Target, an HNH endonuclease from Lacticaseibacillus: MNNRDRNHSFYLSRKWKYKREVIMKRYNYEDQEQRRYGRVVTATMIHHIYPLDTYPMLALESWNLLPLSQASHNRMHDRLSDEIVGPGIYWQQKRKKDFEKFFATKKIIPPTSKI

Starting minibinder, 63 residues: MNENEVDYTEEDLRVLANAAQYILEHGKAERVRRLAMAFALALLDGDTDEASRLIAELKEIVE

In silico complex, binder last:
Amino acid sequence: MNNRDRNHSFYLSRKWKYKREVIMKRYNYEDQEQRRYGRVVTATMIHHIYPLDTYPMLALESWNLLPLSQASHNRMHDRLSDEIVGPGIYWQQKRKKDFEKFFATKKIIPPTSKI
Amino acid sequence: MNENEVDYTEEDLRVLANAAQYILEHGKAERVRRLAMAFALALLDGDTDEASRLIAELKEIVE
Repeated sequence: MNNRDRNHSFYLSRKWKYKREVIMKRYNYEDQEQRRYGRVVTATMIHHIYPLDTYPMLALESWNLLPLSQASHNRMHDRLSDEIVGPGIYWQQKRKKDFEKFFATKKIIPPTSKI
Repeated sequence: MNENEVDYTEEDLRVLANAAQYILEHGKAERVRRLAMAFALALLDGDTDEASRLIAELKEIVE
């Protein structure tokens, strides 16, 4: 089973489809990375700031969901290694307190990221 | 409640956090990734028997 097959069922789920629309509408369907630079670009997808493959427990957390165009999304990951890079790291740092709070509510030590 | 589609128990969240840590420390943790996602999907579908089986298997690997 490859990475795409594992996540495919999640992206087809009714709960994801509903959440995606809520988040897109909340952000007026605008690419949030381009908005940082004063540009209005239509978002076509939702990026998981803390990746779905590592953090399925964060899959539906609104603070973890970021509307992006495909171009901005491509800049979040290194194409070959699929590691979070550049702008992706910025968003993880921006959401770090939300990440820590999510686990702290249950008194769980959050996973250690070198980011 | 709509912001958090799944209300994880403290024990389940601990296992999932350990799984995430395992993935971060090991470059090829495909089975752990598969089990964690399958568990989350089982909870979303309300399949508590499957979720219990999956989290127990995951716990055995990451703890």

The site had two main parts. The binder's N-terminal loop and helix 1 lay against a largely hydrophobic target surface around Met57, Phe102, Phe103, Ile108 and Pro111, while helix 2 ran past the target's Arg6, Phe10 and Pro56. All structures and outcomes here were computed, with no experiment to confirm them. Each step modified the parent, meaning the best design up to then.

## Step 1: Leu13→Val

The short version for Leu13→Val: no real change in predicted binding. In helix 1, leucine had packed against the target's Met57, Phe102, Phe103, Lys106 and Ile108. The shorter valine lost Met57 and Phe102, but the remaining contacts apparently sufficed. The parent stayed.

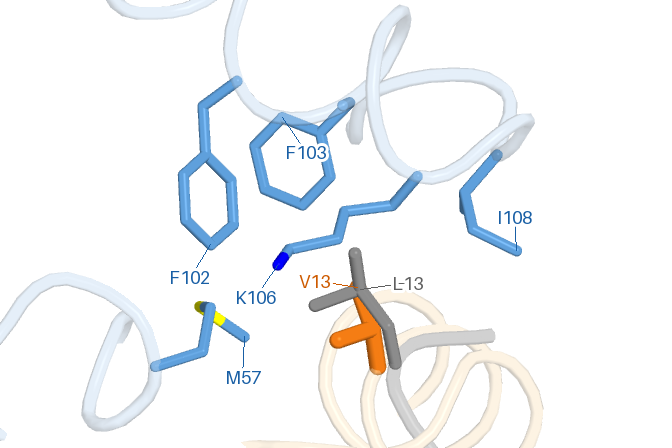
Leu13→Val near target Met57, Phe102, Phe103, Lys106 and Ile108, with the old side chain gray, the new one orange and target residues blue. Dashes in these pictures mark polar contacts in a single prediction; a bond that most other predictions lack is treated as absent in the text.

## Step 2: Arg33→Tyr

With Arg33→Tyr in place, the modelled target was engaged far worse than by the parent. This helix 2 arginine had packed against the target's Arg6 despite their like charges. Tyrosine removed that repulsion, yet the variant could not be placed reliably. Perhaps a flexible chain suited the spot better than a rigid ring.

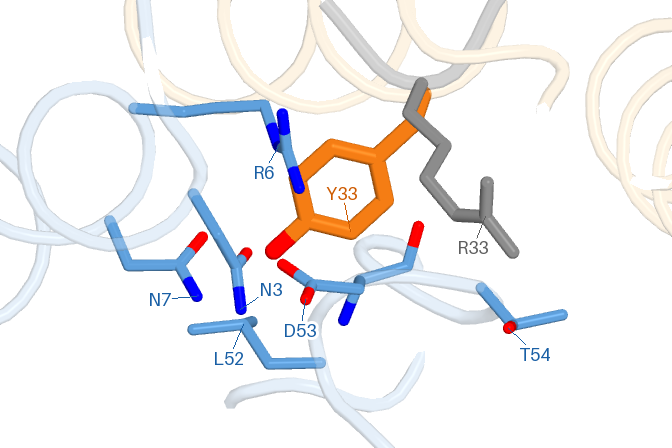
Arg33→Tyr, overlaid on the parent's pose, near target Arg6, Leu52 and Asp53.

## Step 3: Glu3→Asp, Ala17→Ile, Ala40→Leu

The variant with Glu3→Asp, Ala17→Ile and Ala40→Leu had about the parent's predicted affinity, and was not kept. Asp3, in the loop, lost a hydrogen bond to target Ser62. Ile17 added target Ile108 to its Phe103 and Pro111 contacts, and Leu40 packed against target Phe10 and Pro56. The binder's Leu13, Arg14 and Met37 each lost some packing, so gains and losses may have cancelled.

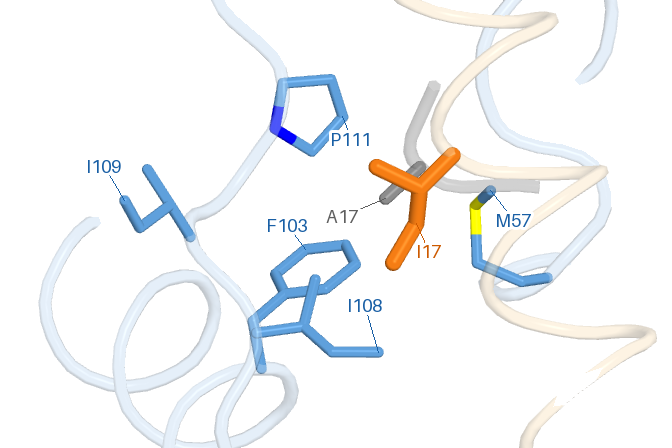
Ala17→Ile among target Phe103, Ile108 and Pro111.

## Step 4: Arg14→Asp, Gln21→Phe

Carrying Arg14→Asp and Gln21→Phe, the binder was predicted to attach much less firmly, and its position became uncertain. In helix 1, Arg14 had lain against target Ile108, and Gln21 had hydrogen-bonded to the backbone of target Thr112. Aspartate lacks arginine's long nonpolar stem and phenylalanine's ring cannot make that bond, so either could have been responsible.

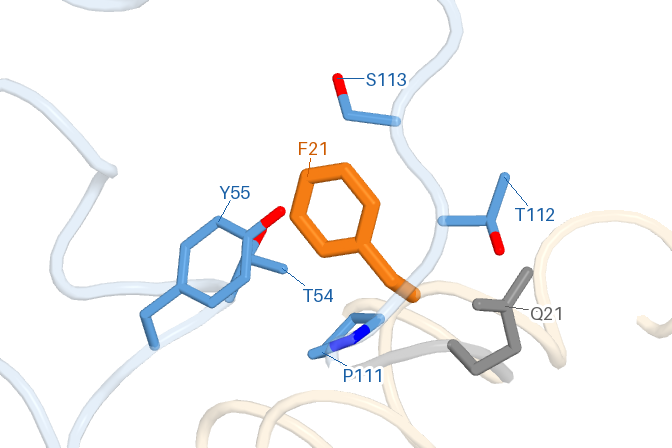
Gln21→Phe, overlaid on the parent's pose, near target Pro111 and Thr112.

## Step 5: Leu16→Val, Glu30→Asp, Arg34→Leu

The short version for Leu16→Val, Glu30→Asp and Arg34→Leu: much worse predicted binding, with no dependable pose. Leu16 had packed against target Met57. In helix 2, Glu30 had formed a salt bridge with target Arg6, which Arg34 only grazed. All three replacements were shorter, so lost reach was a plausible cause.

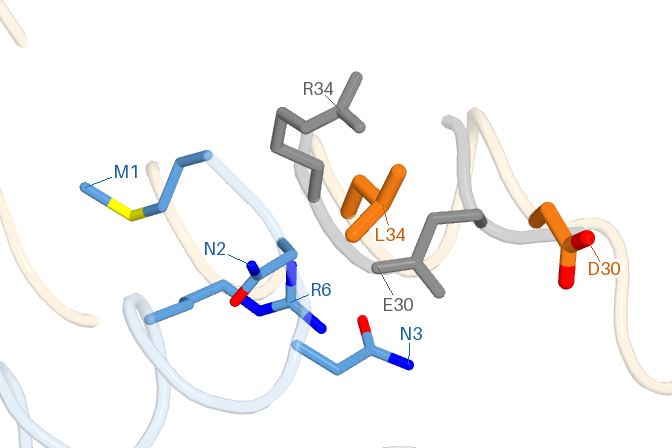
Arg34→Leu and Glu30→Asp near target Met1, Asn2, Asn3 and Arg6.

## Step 6: Gln21→Arg, Ala36→Gln, Leu44→Met

With Gln21→Arg, Ala36→Gln and Leu44→Met in place, computed engagement was far better, and this became the parent. Arg21 traded the bond to target Thr112 for one to the Ile109 backbone, and packed against Pro111. Ala36 had only brushed target Pro56; glutamine packed against it and hydrogen-bonded to the Thr54 backbone. Met44 kept leucine's contacts with target Phe10 and Lys15.

The binder's Arg33 also gained a bond to the backbone of target Asp53. Exposed loop backbone suits long polar side chains, which may explain the gain, though no swap was tested alone.

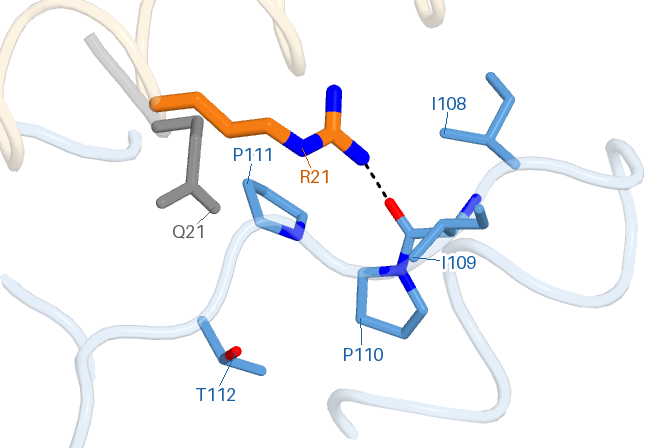
Gln21→Arg beside the target stretch from Ile108 to Thr112.

## Step 7: Arg21→Val, Glu30→Phe

For Arg21→Val with Glu30→Phe, predicted affinity fell far below the parent's, and no clear binding mode emerged. Valine's side chain could not replace the hydrogen bond to target Ile109, nor could phenylalanine form the salt bridge with target Arg6. Either loss may have mattered.

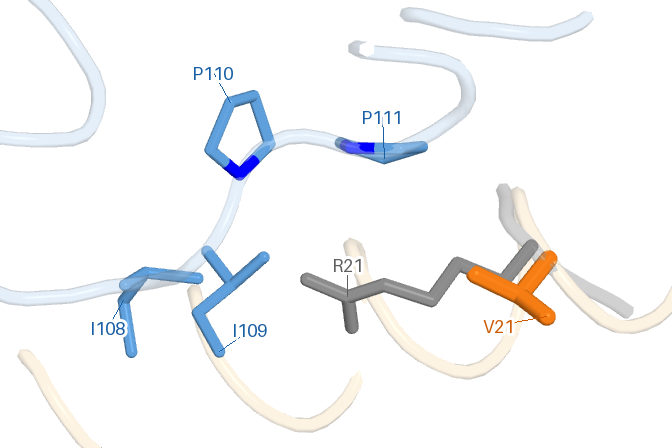
Arg21→Val near target Ile108, Ile109, Pro110 and Pro111.

## Step 8: Arg14→Tyr

Carrying Arg14→Tyr, the binder was expected to hold on much less firmly. Arginine had packed against target Ile108, whereas tyrosine hardly reached it. A new contact between binder Leu24 and target Thr112 did not compensate. The ring presumably fitted less well than a flexible stem, though that small contact change hardly explained so large a drop.

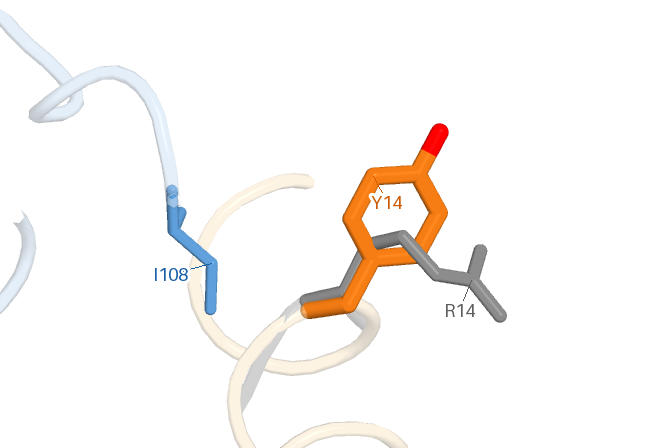
Arg14→Tyr beside target Ile108.

## Step 9: Gln36→Tyr, Leu41→Val

The short version for Gln36→Tyr and Leu41→Val: far weaker predicted binding and an unresolved pose. Both sat in helix 2, where Gln36 had bonded to the backbone of target Thr54 and Leu41 had covered target Ser9 and Phe10. Tyrosine may have been too bulky, valine too short, or both.

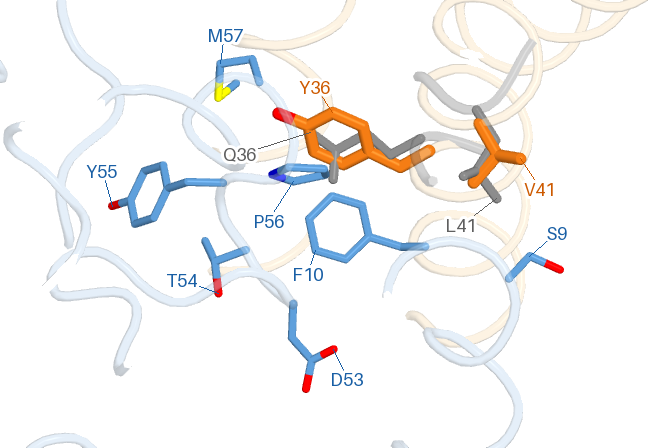
Gln36→Tyr and Leu41→Val near target Ser9, Phe10, Thr54 and Pro56.

## Step 10: Tyr8→Phe, Arg14→Ile, Glu30→Arg

With Tyr8→Phe, Arg14→Ile and Glu30→Arg in place, the target was engaged less well in the model. Phe8, in the loop, still packed against target Met57 but lost its backbone hydrogen bond to Lys106. Ile14 retained target Ile108. Arg30 lost the salt bridge and made no lasting contact, plausibly repelled by target Arg6. The binder's Leu13 and Ala17 also came off target Phe103.

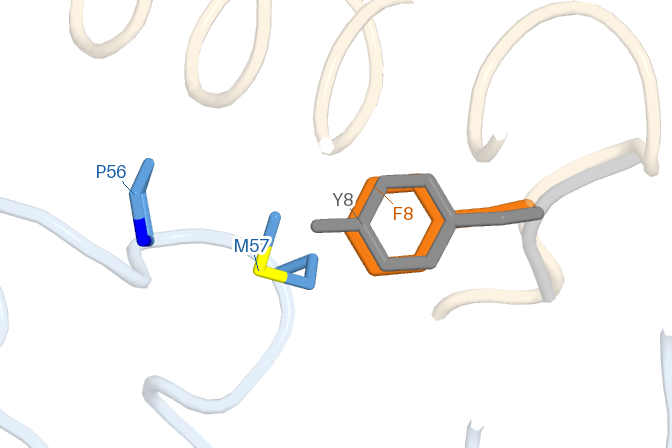
Tyr8→Phe beside target Pro56 and Met57.

## Step 11: Val6→Ile, Phe39→Thr

The Val6→Ile, Phe39→Thr variant showed far higher predicted affinity and became the parent. The swapped residues' own contacts did not explain this. Ile6, in the loop, merely skimmed target Lys15 and Leu60, and position 39 in helix 2 made no stable target contact before or after.

The binder may have settled differently: its Ala20 gained target Thr54, Leu24 gained Thr112, and Met37 exchanged Phe10 for Pro56.

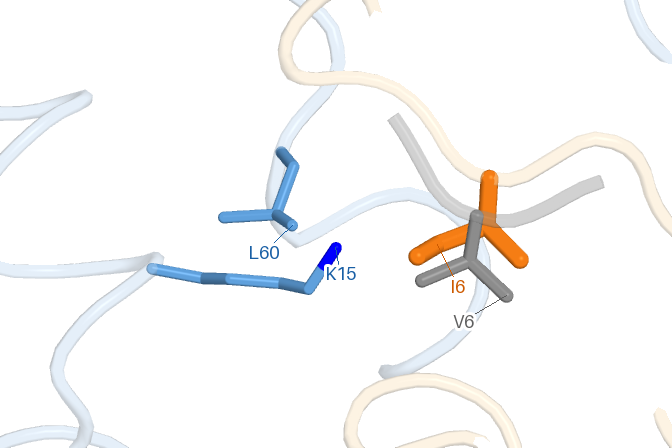
Val6→Ile near target Lys15 and Leu60.

## Step 12: Tyr8→Gln, Met44→Phe

Carrying Tyr8→Gln and Met44→Phe, the binder had a much weaker predicted hold and no trustworthy placement. In this parent, Tyr8 packed against target Met57 and Phe102 and hydrogen-bonded to Met57 and Lys106, while Met44 fitted among target Phe10, Lys15 and Leu60. Losing the ring at 8, or forcing one in at 44, could have disrupted that fit.

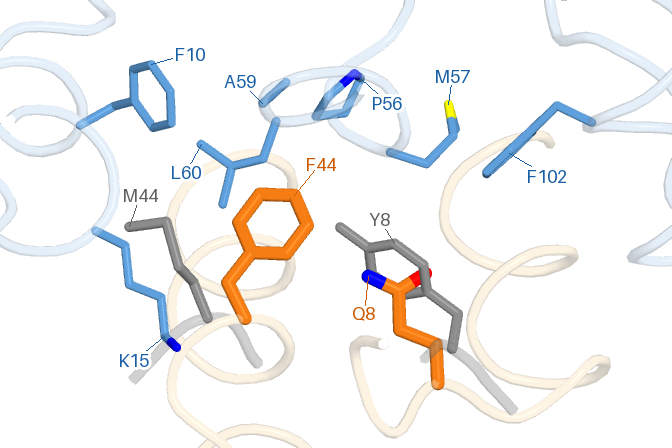
Met44→Phe and Tyr8→Gln near target Phe10, Lys15, Met57, Leu60 and Phe102.

## Step 13: Arg14→Asn, Ala20→Pro, Glu30→Ala

The short version for Arg14→Asn, Ala20→Pro and Glu30→Ala: much poorer computed binding, with the docking left in doubt. Ala20 had nestled against target Thr54, Tyr55 and Pro111, and proline there could have kinked helix 1. Asparagine may also have fallen short of target Ile108. Glu30 only grazed the target's N-terminus in this parent.

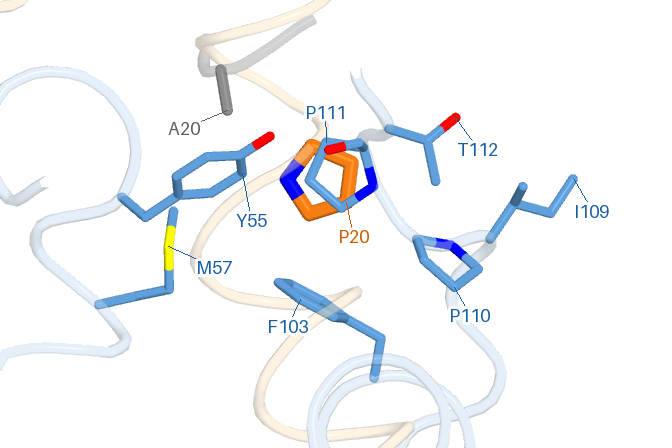
Ala20→Pro, overlaid on the parent's pose, near target Tyr55 and Pro111.

## Step 14: Ala40→Val

With Ala40→Val in place, predicted engagement improved, and the swap was carried forward. Both residues packed against target Pro56 from helix 2, and the binder's Met37 regained target Phe10. A little more hydrophobic bulk probably filled the space better. Leucine here had brought no net gain in step 3, but with other swaps and an earlier parent.

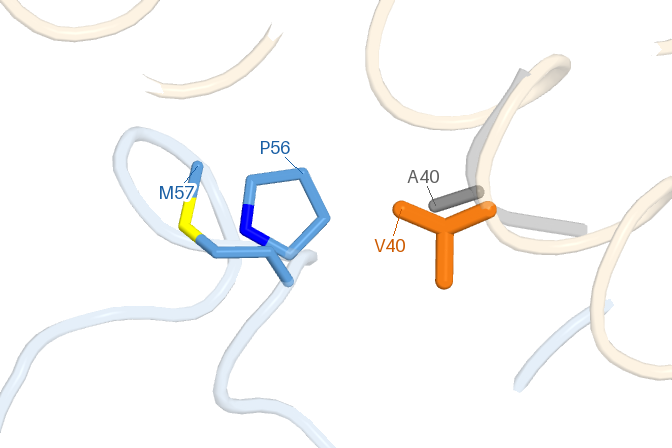
Ala40→Val beside target Pro56 and Met57.

## Step 15: Arg34→Lys

The Arg34→Lys variant's computed affinity was about the same, so the parent stayed. Arg34 now packed against target Arg6, while lysine made only glancing contact. This pairing of like charges apparently contributed little.

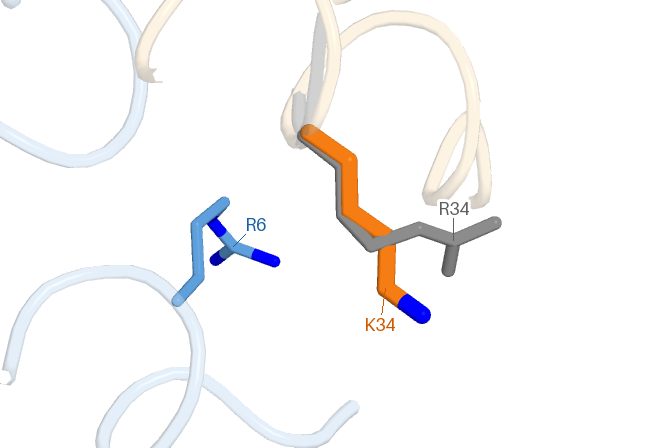
Arg34→Lys beside target Arg6.

## Step 16: Tyr8→Ser, Ala17→Gly

Carrying Tyr8→Ser and Ala17→Gly, the binder was predicted to attach far less firmly. Serine kept none of tyrosine's contacts, and glycine lost target Phe103 while only brushing Met57 and Pro111. The pose shifted, and the binder's Glu5 lost a salt bridge with target Lys19. Both swaps removed nonpolar surface from the hydrophobic patch, the likely cause.

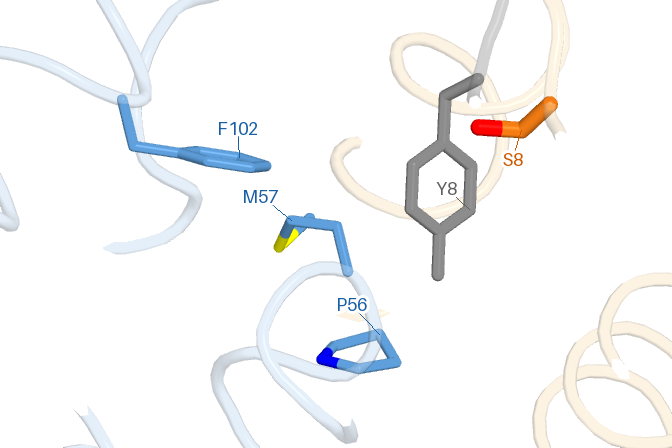
Tyr8→Ser near target Pro56, Met57 and Phe102.

## Step 17: Leu13→Trp

The short version for Leu13→Trp: worse predicted binding. Tryptophan kept target Met57, Phe102 and Lys106 but lost Phe103 and Ile108. In the binder's loop, Asn4 came off target Tyr18 and Glu5 off Lys19. Since valine had been tolerated in step 1, the pocket seemed to accept a smaller side chain more readily than a larger one.

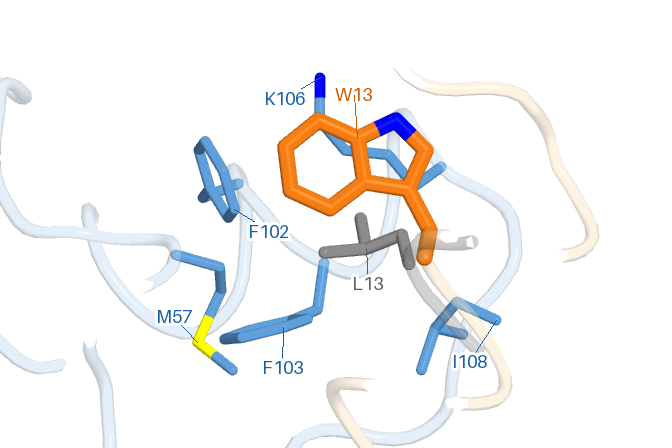
Leu13→Trp among target Met57, Phe102, Phe103, Lys106 and Ile108.

## What the predictions favor

The best design came from step 14 and carried Val6→Ile, Gln21→Arg, Ala36→Gln, Phe39→Thr, Ala40→Val and Leu44→Met. Its predicted binding was far better than the start's, with a confidently modelled interface.

Final sequence: MNENEIDYTEEDLRVLANAARYILEHGKAERVRRLQMATVLALMDGDTDEASRLIAELKEIVE

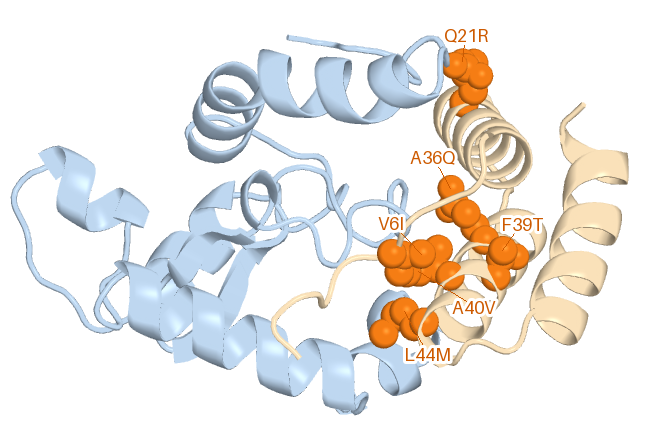
The final complex, with the target pale blue, the binder pale orange and side chains differing from the start as orange spheres.

Against the target's Met57, Phe102, Phe103, Ile108 and Pro111, the predictions favored binder Tyr8, a medium aliphatic residue at 13, arginine at 14, and Leu16, Ala17 and Ala20. Against target Phe10 and Pro56, they favored hydrophobic Met37, Val40, Leu41 and Met44.

Polar contacts completed the preferred interface: binder Arg21, Arg33 and Gln36 bonded to target loop backbone, and acidic Glu5, Asp7 and Glu30 paired with target Lys19, Lys106 and Arg6, respectively. Ile6 and Thr39 helped as a pair, for unclear reasons.

The clearest swaps to avoid were tryptophan at 13 and tyrosine at 14 or 33, each tested alone. Combined swaps also argued, less decisively, against losing the ring at 8, putting glycine or proline in helix 1, or replacing the polar residues at 21, 30 and 36 with nonpolar or aromatic ones.